# Reshaping an antibody interface on a DUF3253 protein

The surface covered by this antibody Fv spanned two helices and neighbouring loops of a DUF3253 domain-containing protein from Rhodospirillum rubrum. It combined exposed hydrophobic side chains with acidic and basic ones. Every structure here was computed, and every binding outcome was inferred from those models rather than measured.

Target sequence: MPRPLPEARLVRETILDLCRAKGGGKTLCPTDIAKALVREGEDWHPYLAPVRREAFALAKAGEIGVFRKGKPIDPGAAHGVIRLGLPVAAPAEAAEGGEAP

Starting Fv: VH: QVQLQQSGPELVKPGASVKISCKASGYDISEAWMNWVKQRPGQGLEWIGRISLLFDIINYSEKFKGKATLTADKSSSTAYMHLSSLTSVDSAVYFCARIGGFGSPFSAMDYWGQGTSVTVSS VL: DILLTQSPAILSVSPGERVSLSCRASQSVTNYLHWYQQRTNGSPRPLIKYTSELLSGIPSRFSGSGSGTDFTLNINSVESEDIADYFCQQSRSLPLTFGAGTKLELK

The predicted pose of the binder on its target:
């Protein structure tokens, strides 16, 4: 039987650990986080929604950055394909959203 | 089924380097984390670091940065640990150990190699 | 670094006794605490993952409990094959750390 989805704290900690382990200037996709949360034989697809939810919460708290095409984006406007990484200081002119799904 | 076979014992002089191999069979080495662990008599177990080919991540314990270098080769299904500038405190048994689960860095180490003894003799 | 303190260091028991091995963390590891057995000249073998989940092939006389900072490995009825060192290990934070172990021996 499939086990229950992981609690929010485990999801947040996995995001933080993998972003930190990846290092500054590098990113991971939500799929990478989902794959790290599953156990042997589990389907990782149901984990994507909790991963995205907790990633946005962490990004709003400033603990991670959300990126599109290598550029940081505002977590409140994040949609479509995103990547996750350590926060960077972003000058206003460096922040770009613009790719629609 | 899963098996980790390590290279044989090493007897070396201070200042030398060694490269320990860990050949994996029964699974795809690129889909699981490989850890390395040191054990000295009476000192217990120390985590050295881990490598994931899936995520392209290598983490080291701060104590082993500059001492250990981790690599892995998917085509030969072999993980490697290089230890440099050996001294007497590096004499130990070294294990490779897989973390179970698909990609999870948090699970237990479910399969261990048989250990590789390194003796640094002055 | 999260320090894991195991007690007792050595535990001498008779066959059939129930034993409890303690592992205390210097800060919360939630349930990211695993237990290993190591026989003389052997490699560590996982017994329990995530505090209480028994690994496949491990006898049901082994069980784990606890949370946060205080964890226990229980052996309901010790058998001669259980003579070994027992280690706890946390995976909550890098670096991964191990306890110093408890040596289980028979009287």
């Amino acid at each position: 039987m499939p086990r229950p989805l992981p609690e929010a704290r485990l999801v947040r900690e996995t995001i933080l650990d993998l972003c930190r382990a990846k290092g500054g200037g590098k990113t991971l996709c939500p799929t990478d986080i989902a794959k790290a949360l599953v156990r042997e034989g589990e389907d990782w697809h149901p984990y994507l929604a909790p991963v995205r939810r907790e990633a946005f919460a962490l990004a709003k708290a400033g603990e991670i950055g959300v990126f599109r095409k290598g550029k940081p984006i505002d977590p409140g406007a994040a949609h479509g394909v995103i990547r996750l990484g350590l926060p960077v200081a972003a000058p206003a002119e460096a922040a770009e959203g613009g790719e629609a799904p | 089924q899963v098996q980790l076979q390590q290279s044989g014992p090493e007897l070396v002089k201070p200042g030398a380097s060694v490269k320990i191999s860990c050949k994996a069979s029964g699974y795809d080495i690129s889909e699981a984390w490989m850890n390395w662990v040191k054990q000295r008599p009476g000192q217990g177990l120390e985590w050295i670091g881990r490598i994931s080919l899936l995520f392209d991540i290598i983490n080291y314990s701060e104590k082993f940065k500059g001492k250990a270098t981790l690599t892995a080769d998917k085509s030969s299904s072999t993980a490697y640990m290089h230890l440099s500038s050996l001294t007497s405190v590096d004499s130990a048994v070294y294990f490779c150990a897989r973390i179970g689960g698909f990609g999870s860095p948090f699970s237990a180490m479910d399969y261990w190699g048989q250990g590789t003894s390194v003796t640094v003799s002055s | 670094d999260i320090l894991l303190t195991q007690s007792p260091a050595i535990l001498s028991v008779s066959p059939g006794e129930r034993v409890s091995l303690s592992c205390r963390a210097s800060q919360s590891v939630t349930n990211y605490l695993h237990w290993y057995q190591q026989r003389t000249n052997g490699s560590p073998r996982p017994l329990i993952k995530y505090t209480s989940e028994l690994l496949s092939g491990i006898p049901s006389r082994f069980s784990g409990s606890g949370s946060g900072t205080d964890f226990t490995l229980n052996i309901n009825s010790v058998e001669s094959e259980d003579i070994a060192d027992y280690f706890c290990q946390q995976s909550r934070s890098l670096p991964l750390t191990f306890g110093a172990g408890t040596k289980l021996e028979l009287k």

Binder residues carry HC or LC, for heavy or light chain, and residues without a prefix belong to the target. Numbering runs sequentially along each chain, not by an antibody scheme.

In the starting model, HC CDR2 lay against L18, A21, K22, D32 and A36, while HC CDR3 reached L10, T14 and A36. The light chain met L10, E13 and R39. Each variant was built on and compared with the incumbent, the best design up to that point.

## The light chain and the first helix

With HC D56Y/N59G and LC R92S introduced, the predicted affinity for the target fell sharply. The two HC positions had only grazed K22 and A21, but LC R92 had formed a salt bridge with E13, despite sitting near the like-charged R9. Serine cannot supply that charge pairing. The variant could not be placed reliably on the target, so the share of each swap remained unknown.

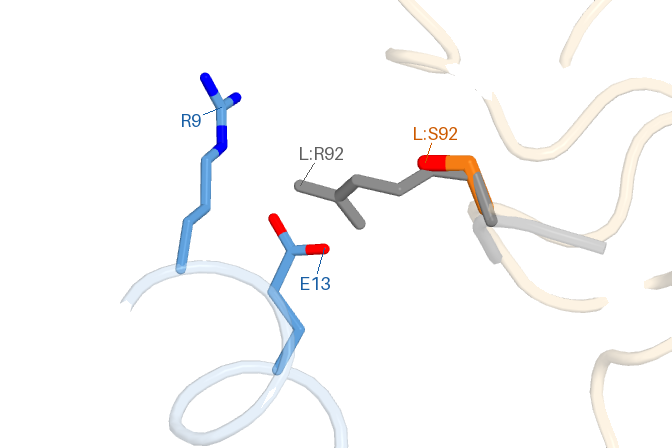
LC R92S laid onto the earlier pose beside R9 and E13, with the old side chain in gray, the new one in orange and target residues in blue. Dashes in these pictures mark polar contacts in a single prediction; some don't hold up in repeat predictions, and the text doesn't count them.

The LC E53A/R92E variant was predicted to bind much less strongly. It gave up the salt bridges from LC E53 to R39 and from LC R92 to E13. A glutamate at LC 92 might in principle attract R9, but it could equally repel E13, and no dependable pose emerged.

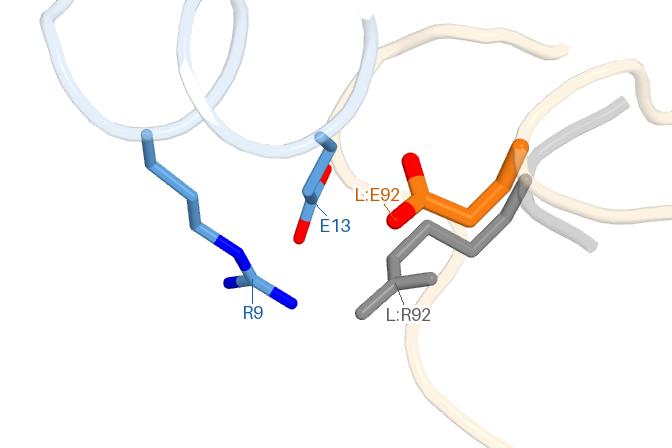
LC R92E beside target R9 and E13.

For LC T30N/Y50F/R92K, the binding outlook was likely negative. LC T30 had no stable contact, LC Y50 had rested against R39, and LC R92 had paired with E13. The last two swaps were conservative, keeping a ring and a positive charge, yet the pose was again uncertain. Lysine may be a poor stand-in for arginine's broad guanidinium group, though no swap was tested alone. The starting design remained the incumbent.

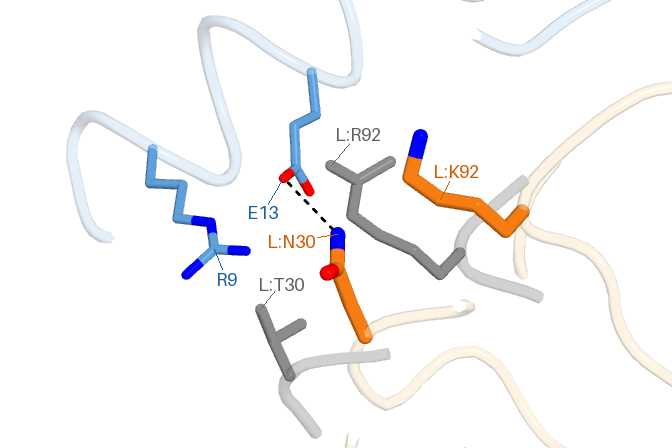
LC R92K and T30N, with target R9 and E13.

## HC CDR3 between the helices

With HC P105L introduced, the modelled affinity rose markedly. Proline had packed against A36 but has no backbone NH to donate. Leucine kept that packing, reached L18 and formed a backbone-to-backbone hydrogen bond with A36, although HC F106 lost its contact with T14. A freer backbone and extra hydrophobic contact plausibly explained the gain. This single-swap variant became the incumbent.

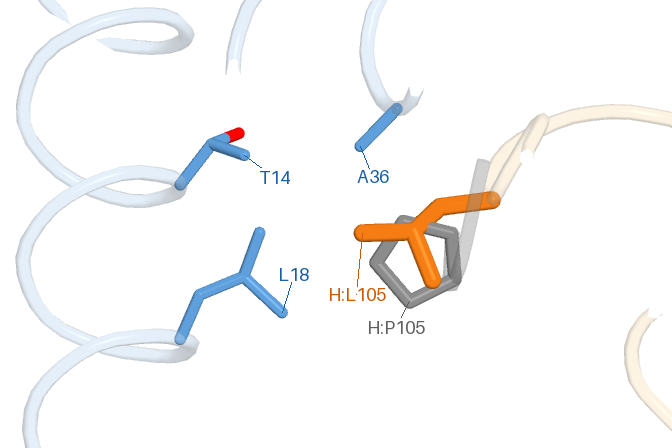
HC P105L among target T14, L18 and A36.

The HC F55M/L105F plus LC Y50K variant was predicted to bind far less strongly. HC M55 kept the old contacts and added L18, but HC F105 left A36 for D17 and L18, giving up the backbone bond. LC K50 lost the packing against R39, where a positive charge would be unwelcome. The pose shifted, and new contacts with K35 and A21 apparently did not make up for lost ones with V38 and L37.

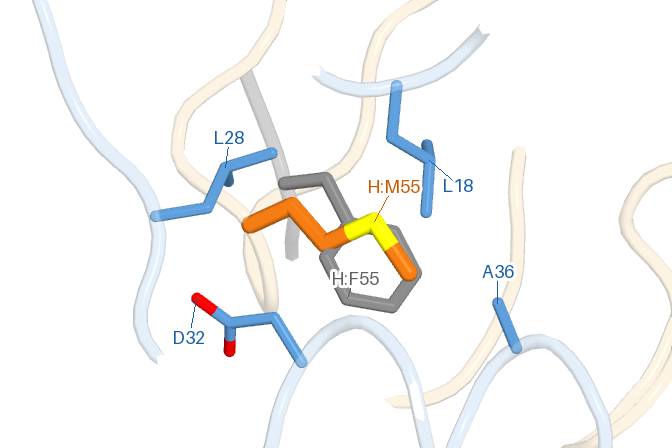
HC F55M with target L18, L28, D32 and A36.

The binding outlook for HC G101R/S107K was likely negative. Both swaps put positive charge near E40, yet neither produced a salt bridge. HC R101 only brushed E40, as glycine had, and HC K107 lost the serine's hydrogen bond to it. The binder moved, also breaking the bonds from HC S104 to the V38 backbone and from HC L105 to A36. The long side chains may not have fitted this part of the loop.

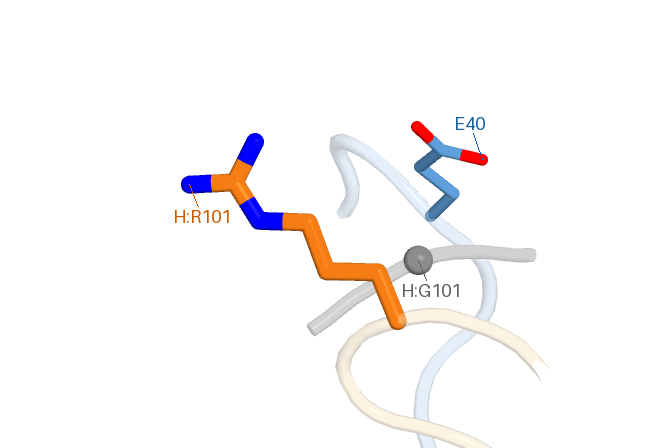
HC G101R near target E40.

With HC F106H and LC Y32A introduced, the computed affinity fell. HC F106 had packed against L10 and L37, and LC Y32 against L10. Histidine instead hydrogen-bonded to D17 in a shifted pose, while alanine made no lasting contact. Trading aromatic cover of these leucines for a polar bond seemed a poor exchange.

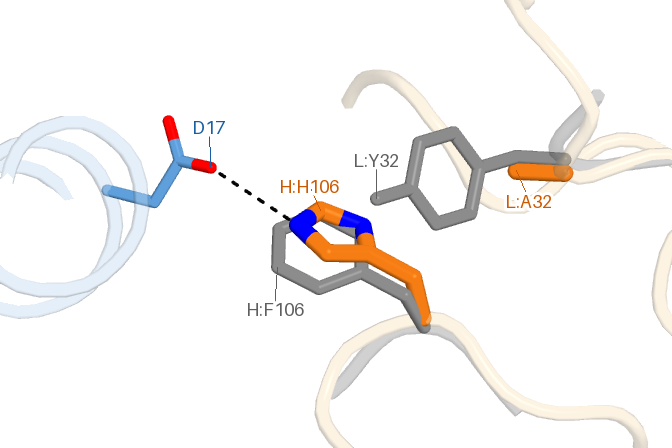
HC F106H and LC Y32A with target D17, the old binder laid onto the new pose.

The HC S104A plus LC K49H variant was expected to bind less strongly. Without a hydroxyl, HC A104 lost the bond to the V38 backbone and merely skimmed the stretch from K35 to E40. LC K49, a framework residue, had formed a salt bridge with E40 that the shorter, mostly neutral histidine did not replace. The hydrogen bond from LC N31 to R39 disappeared too, so the loss likely reflected a weaker polar hold on this target loop.

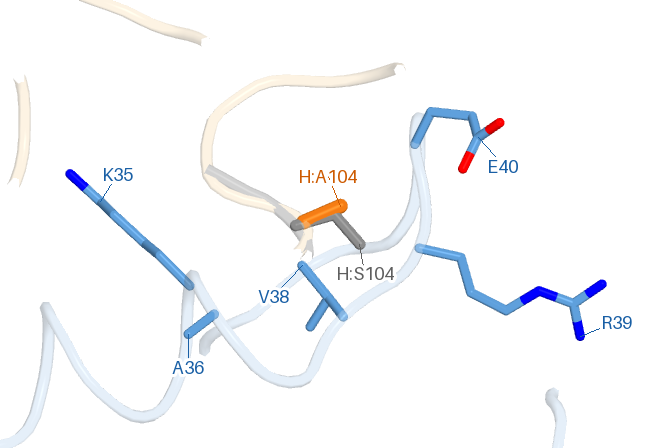
HC S104A along target K35, A36, V38, R39 and E40.

## HC CDR2 and the hydrophobic centre

For HC F55R, the binding outlook was likely strongly negative. Phenylalanine had packed against D32 and A36, with a backbone hydrogen bond to K22. Arginine might have paired with D32, but the model found no convincing pose. Since this swap came alone, it suggested that the site preferred nonpolar packing to a positive charge near K22 and K35.

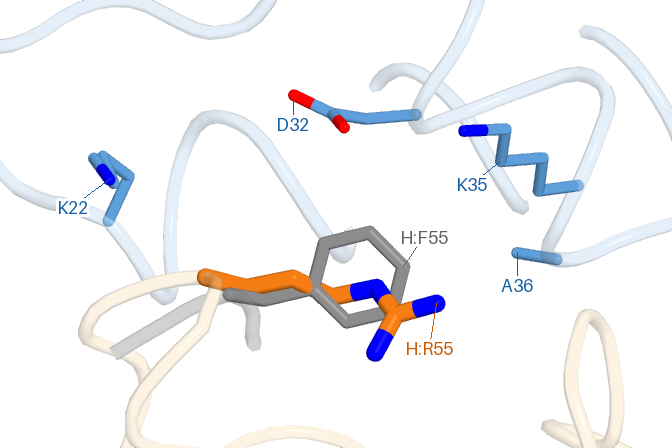
HC F55R with target K22, D32, K35 and A36.

With HC I57V/L105I and LC R92G introduced, the predicted affinity dropped steeply. The shorter HC V57 touched A21 and K22 but no longer L18. HC I105 kept its hold on A36 while exchanging L18 for T14. LC G92 lost both the E13 salt bridge and the packing against L10, and LC N31 let go of R39. Every replacement of LC R92 had now appeared in a poorer variant, which pointed to the arginine's value without isolating it.

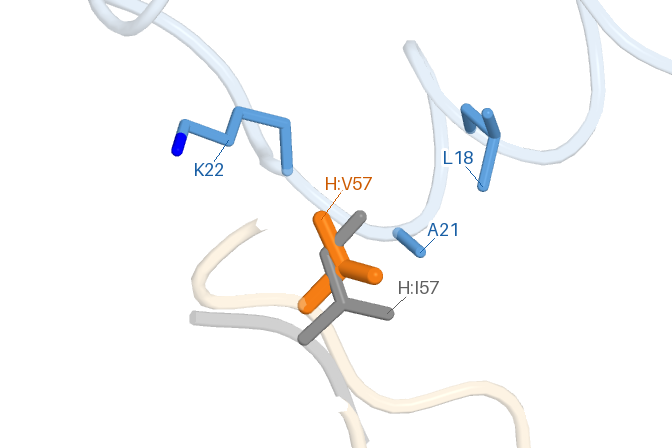
HC I57V beside target L18, A21 and K22.

The HC L105I/F106Y variant was predicted to bind more strongly. Isoleucine gave up L18 but retained the packing and backbone bond with A36. Tyrosine preserved the ring's contacts with L10 and L37 and added a hydrogen bond to T14. Gaining a polar partner without sacrificing hydrophobic cover was a plausible benefit, though the swaps could not be credited separately. Both passed into the new incumbent.

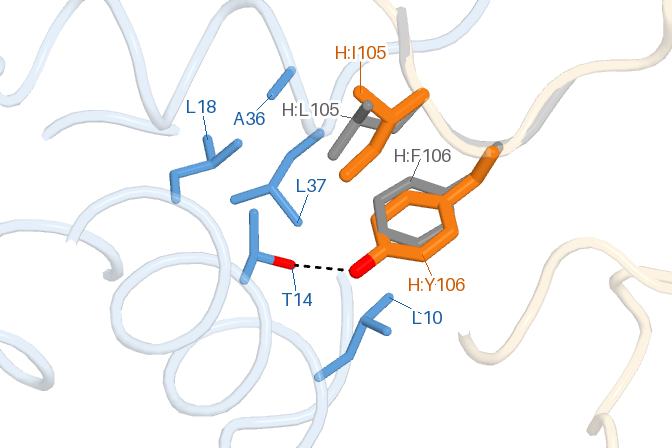
HC F106Y and L105I with target L10, T14, L18, A36 and L37.

The binding outlook for HC F55I/I99V/G101S was likely neutral. HC I55 kept the backbone bond to K22 and the packing against D32, and exchanged A36 for L28. HC V99 stayed clear of the target, HC S101 only grazed E40, and HC S104 gained a backbone bond with K35. An aliphatic side chain thus seemed acceptable at HC 55, but the incumbent stayed.

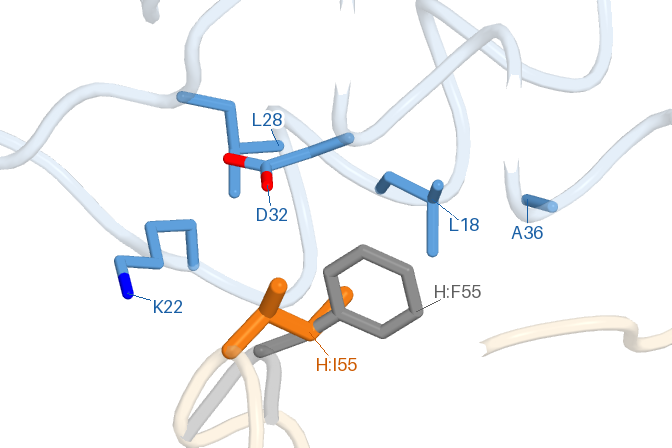
HC F55I among target L18, K22, L28, D32 and A36.

With HC Y106V and LC Y50R introduced, the modelled affinity fell a long way. Valine lost the contacts with L10, L37 and T14 and was left brushing D17. LC R50 made no steady contact where tyrosine had lain against R39, perhaps because the two arginines repelled each other. The pose shifted, and the HC CDR3 bonds to the A36 and V38 backbones went as well.

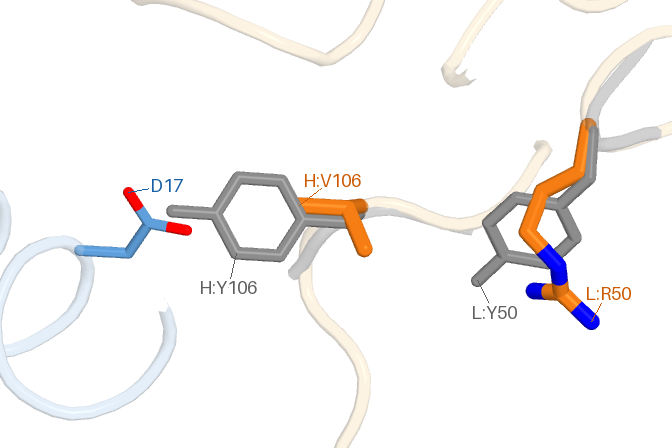
HC Y106V and LC Y50R with target D17, the old binder laid onto the new pose.

## Both heavy-chain loops and the rim

The HC I57K/S104N plus LC Y50K variant was expected to bind much less strongly. One lysine replaced the isoleucine that had covered L18, A21 and K22, and another replaced the tyrosine beside R39. Asparagine enlarged the side chain that had bonded to the V38 backbone. With no reliable pose, repulsion from K22 and R39 remained only a possible explanation.

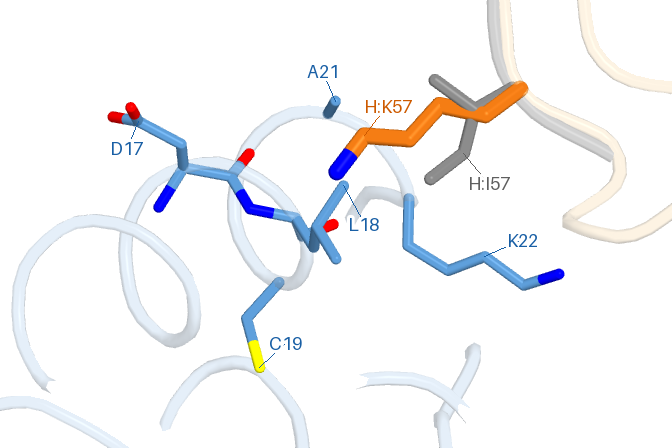
HC I57K laid onto the earlier pose, near target D17, L18, C19, A21 and K22.

For HC F55E/G100R/S104Q, the binding outlook was likely very unfavourable. Glutamate put a negative charge where phenylalanine had packed against D32. Arginine and glutamine added bulk where glycine had skimmed E40 and serine had bonded to V38. No trustworthy pose resulted, but charge of either sign at HC 55 had now accompanied a large predicted loss.

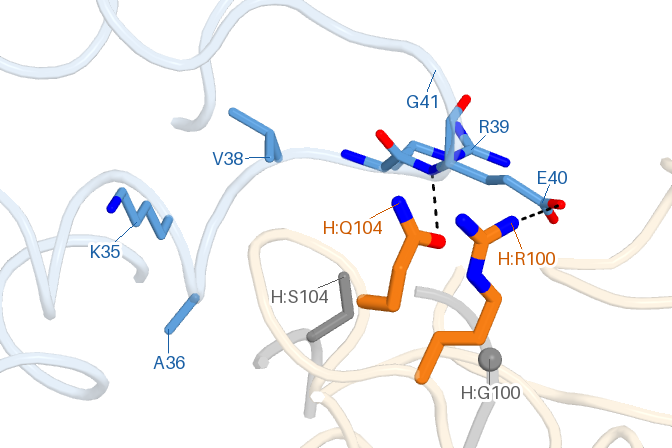
HC S104Q and G100R beside the target stretch from K35 to G41.

With HC F55I/N59H and LC N31S introduced, the predicted affinity rose. HC I55 again packed against L28 and D32 while keeping the bond to K22, and LC S31 preserved the hydrogen bond to R39. HC H59 bonded to the D17 backbone, whereas asparagine had only grazed A21. Because HC F55I had earlier appeared in a neutral variant, the histidine was an appealing explanation, though an unproven one. All three swaps entered the incumbent.

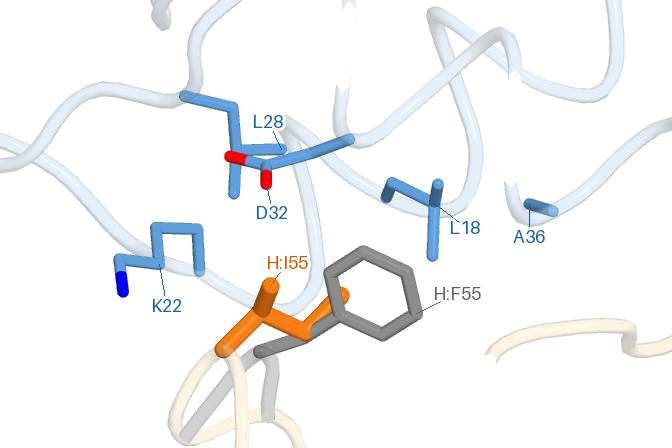
HC F55I with target L18, K22, L28, D32 and A36.

The HC I105T/Y106F plus LC Y32F variant was predicted to bind less strongly. Both phenylalanines kept their packing, but HC F106 could not bond to T14. The smaller, more polar HC T105 still packed against A36 and bonded to its backbone, though the backbone-to-backbone link was no longer seen. HC I55 also lost L28, and HC I57 lost A21. These modest losses may have added up.

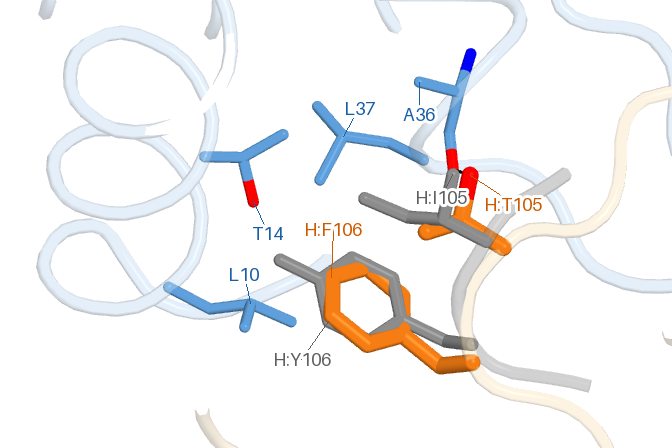
HC Y106F and I105T with target L10, T14, A36 and L37.

The binding outlook for HC Y106P was likely strongly negative. Proline scarcely reached A36 and L37, and the packing against L10 and the bond to T14 were gone. As a lone swap, it showed how much the prediction depended on this position, although proline's backbone constraint may have contributed along with the missing ring.

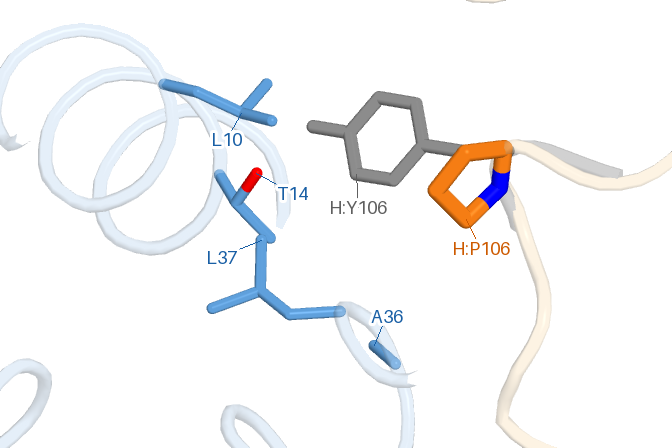
HC Y106P with target L10, T14, A36 and L37.

## What this target wants from a binder

The best design overall carried HC F55I/N59H/P105I/F106Y and LC N31S. Its interface was modelled with confidence, and it was predicted to bind far more strongly than the starting Fv.

Final Fv: VH: QVQLQQSGPELVKPGASVKISCKASGYDISEAWMNWVKQRPGQGLEWIGRISLLIDIIHYSEKFKGKATLTADKSSSTAYMHLSSLTSVDSAVYFCARIGGFGSIYSAMDYWGQGTSVTVSS VL: DILLTQSPAILSVSPGERVSLSCRASQSVTSYLHWYQQRTNGSPRPLIKYTSELLSGIPSRFSGSGSGTDFTLNINSVESEDIADYFCQQSRSLPLTFGAGTKLELK

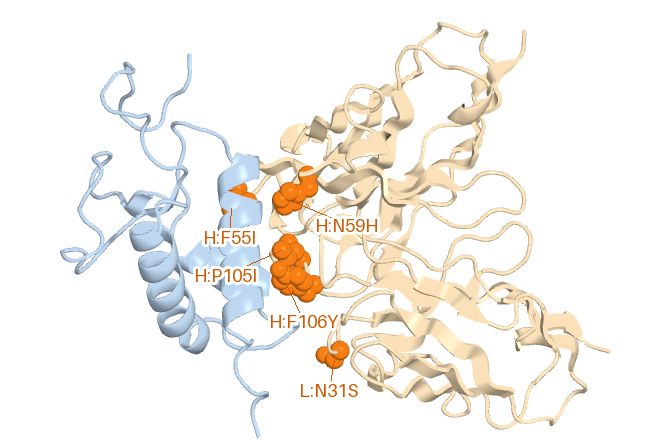
The whole final complex, with the target in pale blue, the binder in pale orange and side chains that differ from the start as orange spheres.

At the centre, the predictions favoured leucine or isoleucine at HC 105, packed against A36 and bonded to its backbone, and a large aromatic at HC 106 over L10 and L37. Tyrosine there also reached T14. In HC CDR2 they favoured nonpolar side chains, with isoleucine or phenylalanine at HC 55 and isoleucine at HC 57, alongside a histidine at HC 59 that reached the D17 backbone. HC W33, never varied, covered L18.

Around the rim, the preferred models kept small serines at HC 104 and HC 107 for V38 and E40, and tyrosines at LC 32 and LC 50 against L10 and R39. They also kept the salt bridges from LC R92 to E13, LC K49 to E40 and LC E53 to R39, with LC E53 reaching R3 too in the final model. Much of this evidence came from combined swaps.

The predictions argued against proline at HC 105 or HC 106, charge at HC 55 or HC 57, a positive side chain at LC 50, bulky replacements for the HC CDR3 glycines and serines, and giving up an existing salt bridge or hydrophobic contact in the hope of a new polar one.